# Shaping a nanobody around a histidine on a cupin

A histidine sits in a loop on the target's surface, just past a short helix, with a methionine, a phenylalanine and many charged residues nearby. The target is a cupin type-2 domain-containing protein from Actinomycetes, and the binder is a nanobody. All structures and binding effects here come from computation, not measurement.

Target sequence: MSPIDLFDRAVHLLPDGTVESGERRMATDGGGWQLAVFHVDSDADVHAEHWEMHPASDEAVCCLRGSLRLYLRPDIAGAPETTVHLTAGTAFLVPRRRWHRFELDEPSDIMSIGLRGGTRQEPV

Starting nanobody: QVQLVESGGGLVQAGGSLRLSCAASGRTLSLYSMAWFRQAPGKEREFVAAVSNSERTNYADSVKGRFTISRDNAKNTVFLQMNSLKPEDTAVYYCAARFYPSRSFSVGEFDYWGQGTQVTVSS

In silico complex, binder last:
Amino acid sequence: MSPIDLFDRAVHLLPDGTVESGERRMATDGGGWQLAVFHVDSDADVHAEHWEMHPASDEAVCCLRGSLRLYLRPDIAGAPETTVHLTAGTAFLVPRRRWHRFELDEPSDIMSIGLRGGTRQEPV
Amino acid sequence: QVQLVESGGGLVQAGGSLRLSCAASGRTLSLYSMAWFRQAPGKEREFVAAVSNSERTNYADSVKGRFTISRDNAKNTVFLQMNSLKPEDTAVYYCAARFYPSRSFSVGEFDYWGQGTQVTVSS
């Protein structure tokens, strides 16, 4: 048995308490809780021109290396966006159903923990 | 949901060329890291080439130098230029998409798939 490479595989957290490695699943197929890690080099890798929303769970977004900005879309027209600056060793808990997007300050490693059932995207 | 439709397959003699296209609809291609896979009769589906959201490319060793993947986000299309084709390249070719780039190119990492297009390379 050897350690898994998180940049190649995800950690799946099953309802019965089982923890296993597997392929990263970013589709909306209703899988369980997933811890996934990504190396991202540019705004394109984080889909900076789209909002994303996860209805099934809150999401922990963690910066492991580098620096990025997370924007929360206002619920009220005309209100300013909320900006969260994530640097190495920090995390933000995105409430379910809140539209959010990212921009990078530099190449970064990020970790996402959440459920992706029903996830949607909208253009900025 | 993105839908992917491949085209450009056919019969070609060894040494020839083909260009495959994969048209995306329902969602913009710019959201996705894109790849081509192929499946020959009696074999498992295998990775051929990938192009990430930031246009980094990766190739299977068996096709390096002969195949070129590219994307045109404005036309919502990804391409596979296949040169110097060999009988061993005969397969159904599938376009696939995933949301984030990865160093892994296993089938399960890709969330969306086309129905495939047949490429046949005769001796």

Numbering is sequential along each chain, with no antibody scheme. At the start, the nanobody's CDR1 lies against the target's His47 and His50, CDR2 meets the region from Asp41 to His47, and CDR3 stretches from His47 across to Asp5. Each trial modifies the best design so far.

## Trial 1: R103L/S104G

In CDR3, Arg103 forms a salt bridge with the target's Asp5 and rests on Phe7, while Ser104 lies against Asp8. Is the R103L/S104G variant predicted to bind worse than the starting design?

Result: Yes, far worse.

No reliable pose emerges. Leucine cannot pair with an aspartate and glycine may loosen the loop, so either replacement could be responsible.

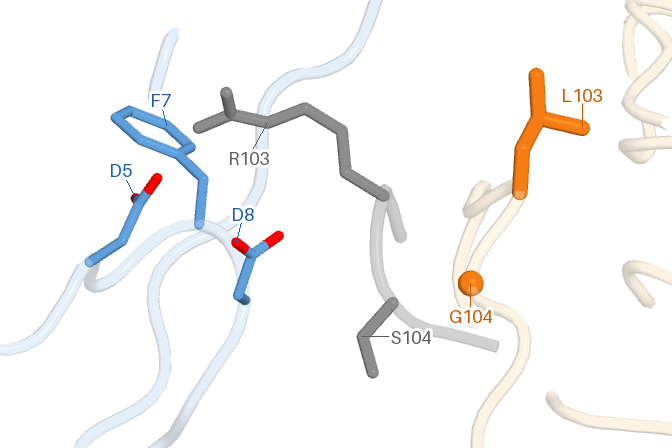
R103L/S104G overlaid on the earlier pose near the target's Asp5, Phe7 and Asp8, with old side chains gray, new ones orange and target residues blue. The close-ups each come from a single predicted structure, whose polar contacts are dashed; only those that persist from model to model count as bonds in the text.

## Trial 2: S106R/D111Q

CDR3's Ser106 hydrogen-bonds to the target's Glu23, and Asp111 to the backbone of Ala27. Does S106R/D111Q push predicted affinity up or down?

Result: Neither direction, it seems.

Arg106 makes a salt bridge with the target's Asp8, and Gln111 lies against Met26 and Ala27. However, the binder's Leu31 and Ser54 lose hydrogen bonds, so gains and losses may cancel. The starting design stays.

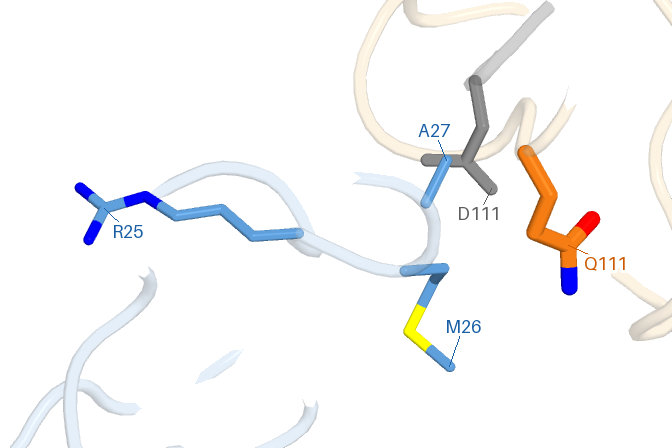
D111Q beside the target's Arg25, Met26 and Ala27.

## Trial 3: S102T/R103H

In CDR3, Ser102 hydrogen-bonds to the target's Arg24, and Arg103 pairs with Asp5. Does S102T/R103H bind less or more avidly in the model?

Result: Less avidly.

The variant cannot be placed with confidence. Histidine is shorter than arginine and mostly uncharged, which may cost the salt bridge, though threonine's branch could also interfere.

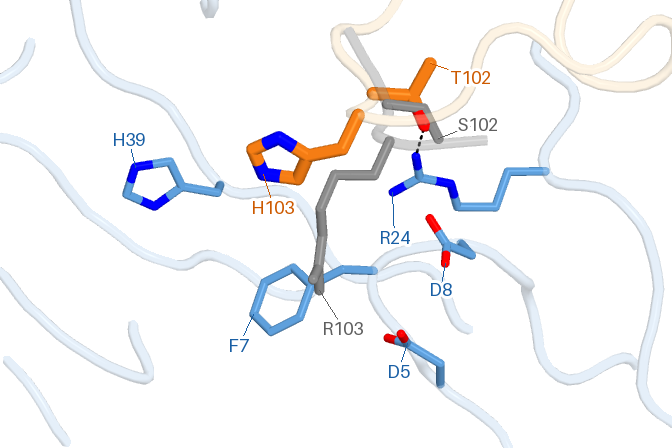
S102T/R103H near the target's Asp5, Phe7 and Arg24.

## Trial 4: F99L/S106R

CDR3's Phe99 rests against the target's His47, Glu52 and Gln121, and Ser106 bonds to Glu23. Is F99L/S106R a neutral change for predicted binding?

Result: No, it is strongly beneficial, and both replacements carry forward.

Leu99 keeps a backbone hydrogen bond to the target's His47 and now touches Met26. Arg106 bridges both Asp8 and Glu23, which plausibly outweighs having the target's positive Arg9 nearby. The same arginine brought no net gain alongside D111Q, and neither replacement here is tested alone, so the credit belongs to the pair.

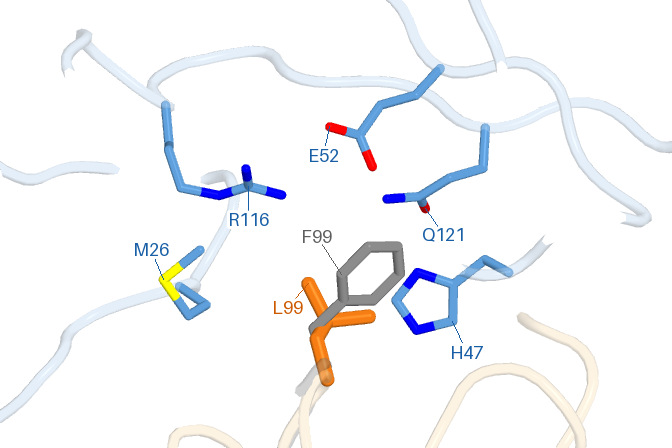
F99L among the target's Met26, His47, Glu52 and Gln121.

## Trial 5: Y100V

CDR3's Tyr100 nestles against the target's Met26, Phe38 and His47. Is Y100V expected to bind worse than the best design so far?

Result: Yes, much worse.

Valine touches the target's Arg24 and Phe38 but loses Met26 and His47. This single replacement suggests that the space needs the reach and flat face of an aromatic ring.

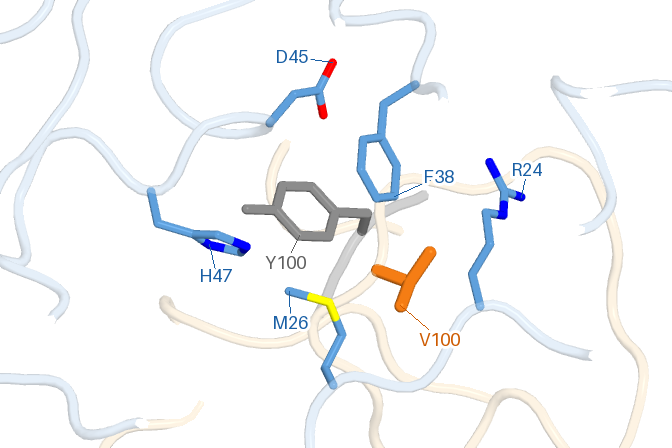
Y100V with the target's Arg24, Met26, Phe38 and His47.

## Trial 6: S54W/E109R

CDR2's Ser54 now only grazes the target's Ser42, Ala44 and Asp45, while CDR3's Glu109 sits near two like charges, Asp8 and Glu23. Which way does S54W/E109R move computed affinity?

Result: Sharply down.

No dependable pose is found. Reversing the charge at 109 looks attractive, but the arginine might crowd the binder's own Arg106, or tryptophan might be too bulky beside the helix.

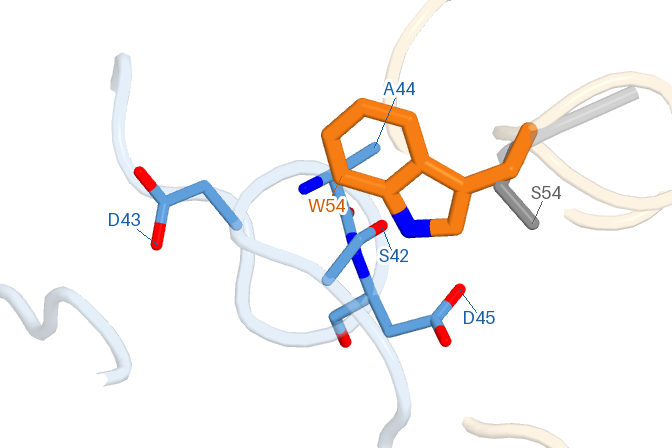
S54W overlaid on the earlier pose by the target's Ser42, Ala44 and Asp45.

## Trial 7: S30Y/Y100R

CDR1's Ser30 brushes the target's His50, and Tyr100 lies against Met26, Phe38 and His47. Is S30Y/Y100R predicted to bind less or more avidly?

Result: Far less avidly.

The model settles on no clear complex. Putting a charge in the ring's partly hydrophobic seat is a likely cause, although Tyr30 may contribute.

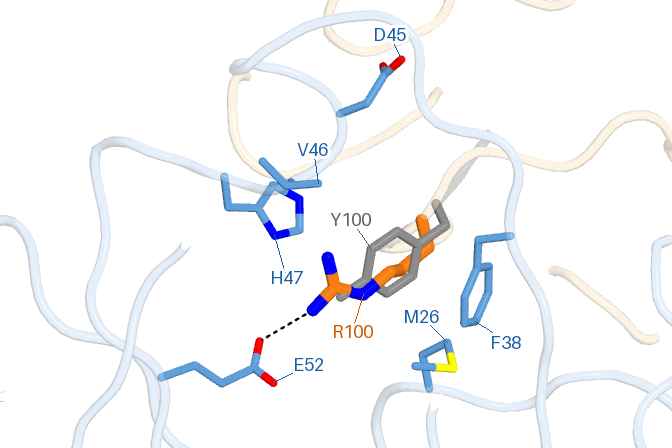
Y100R near the target's Met26, Phe38 and His47.

## Trial 8: G108F/D111G

In CDR3, Gly108 skims the target's Glu23, Arg24 and Arg25, and Asp111 touches Ala27. Is G108F/D111G neutral for modelled binding?

Result: No, it is highly detrimental.

The pose becomes uncertain. Phenylalanine may not fit where glycine passes close to the target, and a new glycine at 111 may leave the loop too flexible.

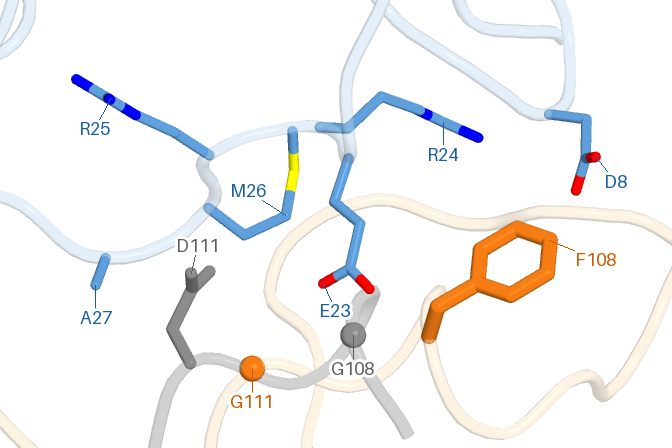
G108F/D111G along the target's loop from Glu23 to Ala27.

## Trial 9: E109N

The binder's Glu109 still holds its negative charge near the target's Asp8 and Glu23. Is E109N predicted to bind worse than the best design so far?

Result: No, it is better, and it is kept.

Asn109 hydrogen-bonds to the target's Glu23, and the binder's Ser102 and Arg103 gain hydrogen bonds to the backbone of Phe7. Removing the repulsion probably lets CDR3 settle against this acidic patch.

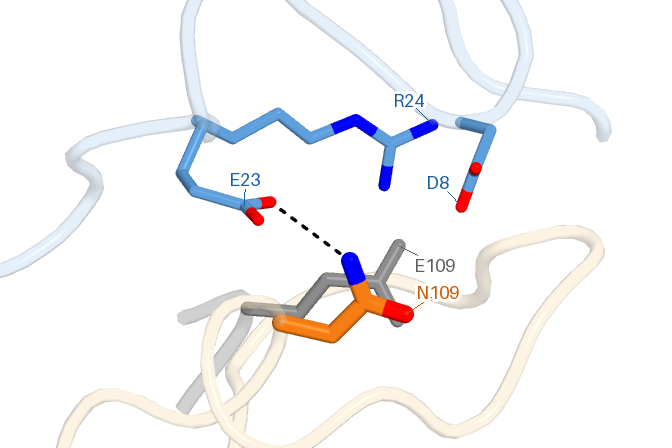
E109N beside the target's Asp8, Glu23 and Arg24.

## Trial 10: R27Y/Y100W

CDR1's Arg27 hydrogen-bonds to the target's Gln121, and Tyr100 contacts Met26, Phe38 and His47. Does R27Y/Y100W raise or lower expected affinity?

Result: Neither, apparently, so the pair is not adopted.

Trp100 keeps all three of those target partners and adds Val40 and Val46, while Tyr27 finds no lasting contact. A larger ring seems tolerated, though a gain at one position could mask a loss at the other.

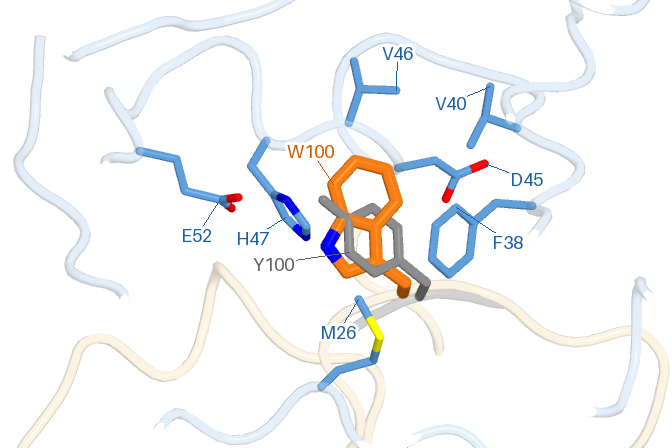
Y100W among the target's Met26, Phe38, Val40, Val46 and His47.

## Trial 11: S102R/R103L

The binder's Ser102 now bonds to the target's Phe7 backbone and Asp8, while Arg103 holds Asp5 and Phe7. Is computed binding less or more avid with S102R/R103L?

Result: Much less avid.

There is no trustworthy pose. Shifting the arginine one position along evidently does not preserve its role, perhaps because the bridge to the target's Asp5 is lost or because position 102 has little room.

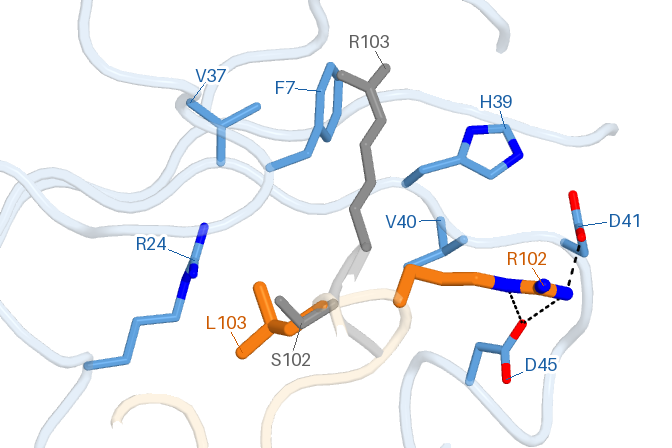
S102R/R103L near the target's Phe7, Arg24, His39 and Asp45.

## Trial 12: S54R

CDR2's Ser54 makes only glancing contact with the target's Ser42, Ala44 and Asp45. Is S54R neutral as far as predicted binding goes?

Result: No, it is detrimental.

Arg54 lies against the target's Ser42 and Ala44 without forming a salt bridge to the nearby aspartates. The contacts do not explain the loss well, but a small side chain may simply suit this edge better.

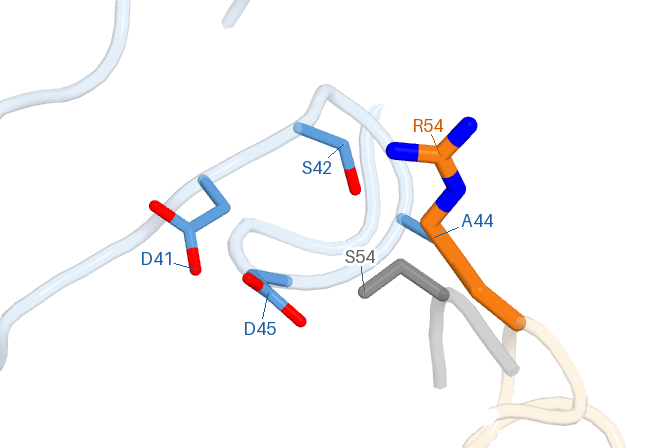
S54R beside the target's Asp41, Ser42, Ala44 and Asp45.

## Trial 13: N109S

The binder's Asn109 hydrogen-bonds to the target's Glu23. Does N109S bind worse in the model than the best design so far?

Result: No, it is about equivalent, and asparagine stays.

Serine hardly reaches the target's Glu23, while the binder's Ser54 gains a hydrogen bond to Asp45. This suggests that shedding the negative charge at 109 matters more than asparagine's particular bond.

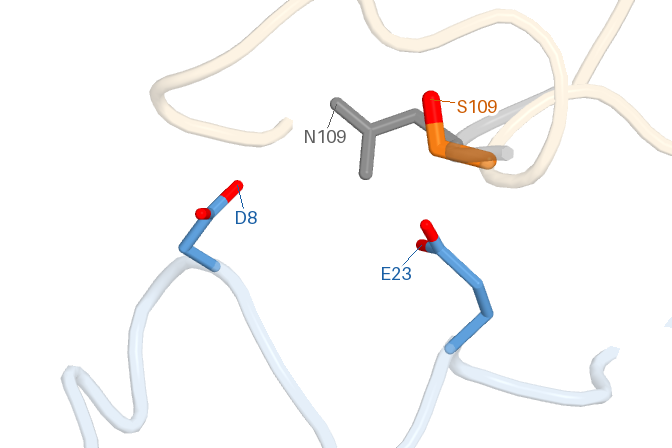
N109S near the target's Asp8 and Glu23.

## Trial 14: L99D/Y112E

In CDR3, Leu99 touches the target's Met26 and His47, and Tyr112 rests on Ala27. Does L99D/Y112E send predicted affinity up or down?

Result: Up, and both replacements carry forward.

Asp99 retains the Met26 contact and the backbone bond to His47, while Glu112 has no stable partner. The binder's Ser54 bonds to the target's Asp45, but Ser102 and Arg103 lose hydrogen bonds around Phe7. These contacts offer no clear explanation, though the added negative charge may suit the target's Arg24 and Arg25.

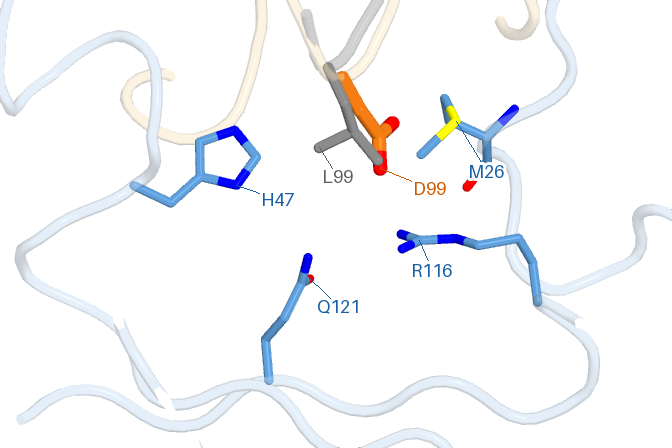
L99D with the target's Met26, His47, Arg116 and Gln121.

## Trial 15: N53A/R106E

CDR2's Asn53 lies against the target's Ala44 and Asp45, and CDR3's Arg106 bridges Asp8 and Glu23. Is N53A/R106E expected to bind less or more avidly?

Result: Far less avidly.

No convincing pose remains. Glutamate at 106 would face two target acids, probably turning attraction into repulsion, and trimming Asn53 may add to the damage.

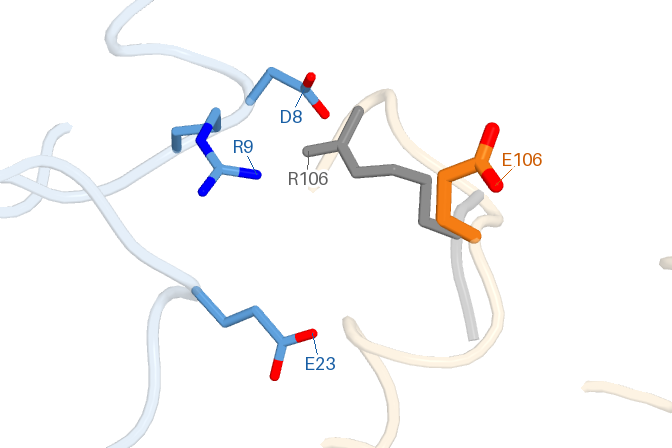
R106E near the target's Asp8, Arg9 and Glu23.

## Trial 16: R98N/Y100L

CDR3's Arg98 sits near the target's similarly charged Arg24, whose hydrogen bond to the Tyr100 backbone complements that ring's contacts with Met26, Phe38 and His47. Is R98N/Y100L neutral for computed binding?

Result: No, it is very detrimental.

Asn98 has no consistent target contact. Leu100 touches Arg24, Arg25 and Phe38 but, like valine, misses Met26 and His47. Losing the ring likely outweighs any relief from repulsion.

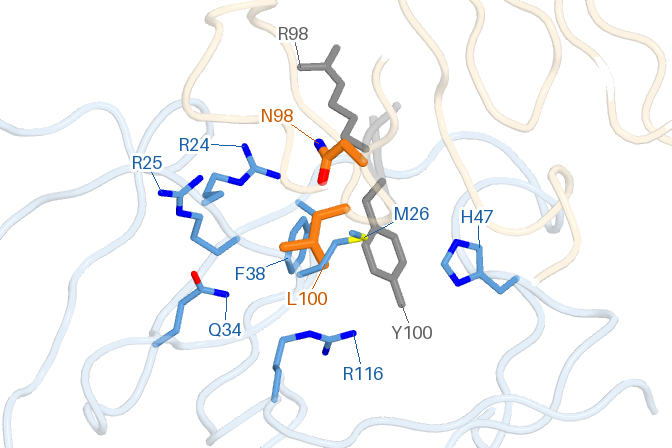
R98N/Y100L near the target's Arg24, Arg25, Met26, Phe38 and His47.

## Trial 17: P101K/N109Y

CDR3's Pro101 rests on the target's Asp45 and bonds through its backbone to Arg24, while Asn109 now just brushes Glu23 and Arg24. Is P101K/N109Y predicted to bind worse than the best design so far?

Result: Yes, far worse.

The model cannot place it reliably. Proline may hold the loop in shape next to Tyr100, and tyrosine may be too large for position 109.

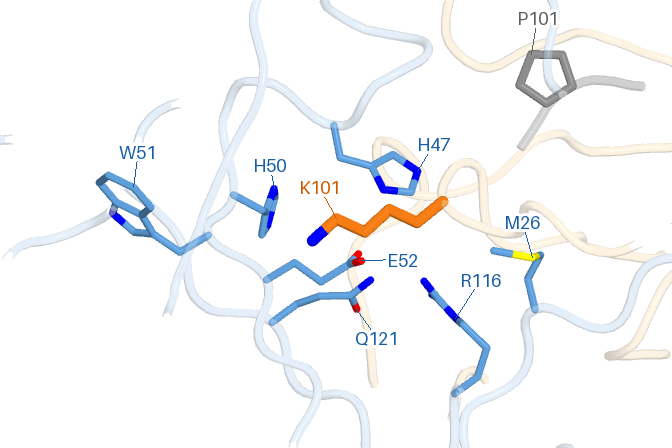
P101K overlaid on the earlier pose, with the target's Met26, His47, His50 and Glu52.

## Trial 18: R27K/T28A

In CDR1, Arg27 hydrogen-bonds to the target's Gln121, and Thr28 grazes His50. Does R27K/T28A push modelled affinity up or down?

Result: Up, and the pair is kept.

Lys27 and Ala28 make much the same contacts as their predecessors. Elsewhere, the binder's Asp99 gains a salt bridge with the target's Arg24, and Tyr32 meets Met26 as Tyr100 leaves it. The benefit may come from a subtle reseating of the loops.

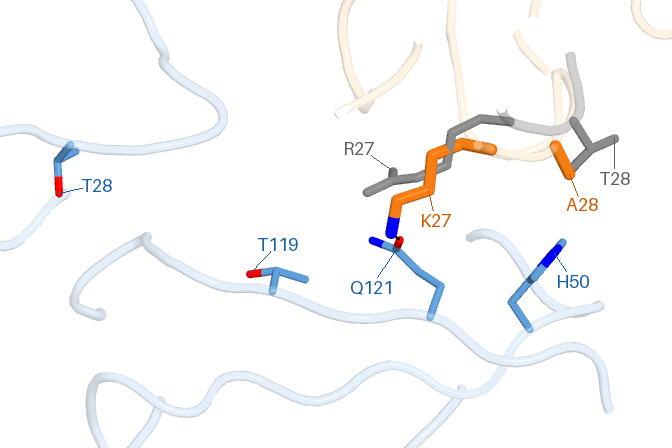
R27K/T28A near the target's Thr28, His50, Thr119 and Gln121.

## The final design

The best design overall comes from trial 18 and carries R27K/T28A/F99D/S106R/E109N/Y112E. It is predicted to bind far better than the starting nanobody, with a confidently modelled interface.

Final sequence: QVQLVESGGGLVQAGGSLRLSCAASGKALSLYSMAWFRQAPGKEREFVAAVSNSERTNYADSVKGRFTISRDNAKNTVFLQMNSLKPEDTAVYYCAARDYPSRSFRVGNFDEWGQGTQVTVSS

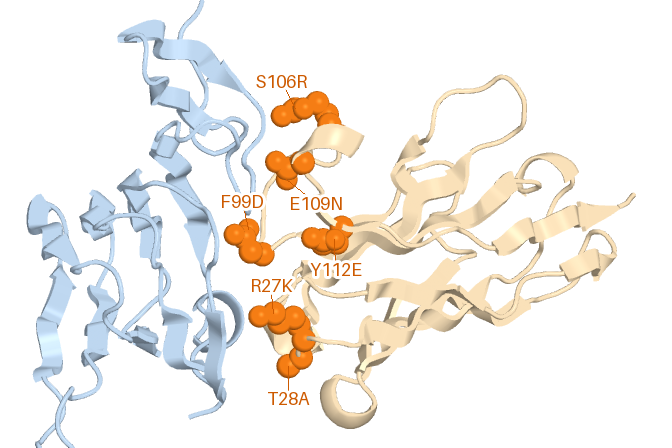
The whole final complex, with the target pale blue, the binder pale orange and side chains that differ from the start as orange spheres.

## What this target wants

The predictions favor a large aromatic ring, tyrosine or probably tryptophan, at binder position 100, against the target's Phe38 and His47. The binder's Leu31 and Asp99 hold His47 through backbone hydrogen bonds, while Asp99 and Pro101 engage Arg24.

Facing the target's Asp5, Asp8 and Glu23, they favor arginines at 103 and 106 and a small, uncharged polar residue at 109. In CDR2, Asn53, a small Ser54 and Arg56 cover the target's Asp41 to Asp45, and in CDR1 Lys27 reaches Gln121.

The clearest things to avoid are an aliphatic side chain at 100, an acid at 109 and arginine at 54. Replacing Pro101 or Arg103, putting an acid at 106, or adding bulk at 108 also looks risky in the models, although each was tried only alongside another replacement.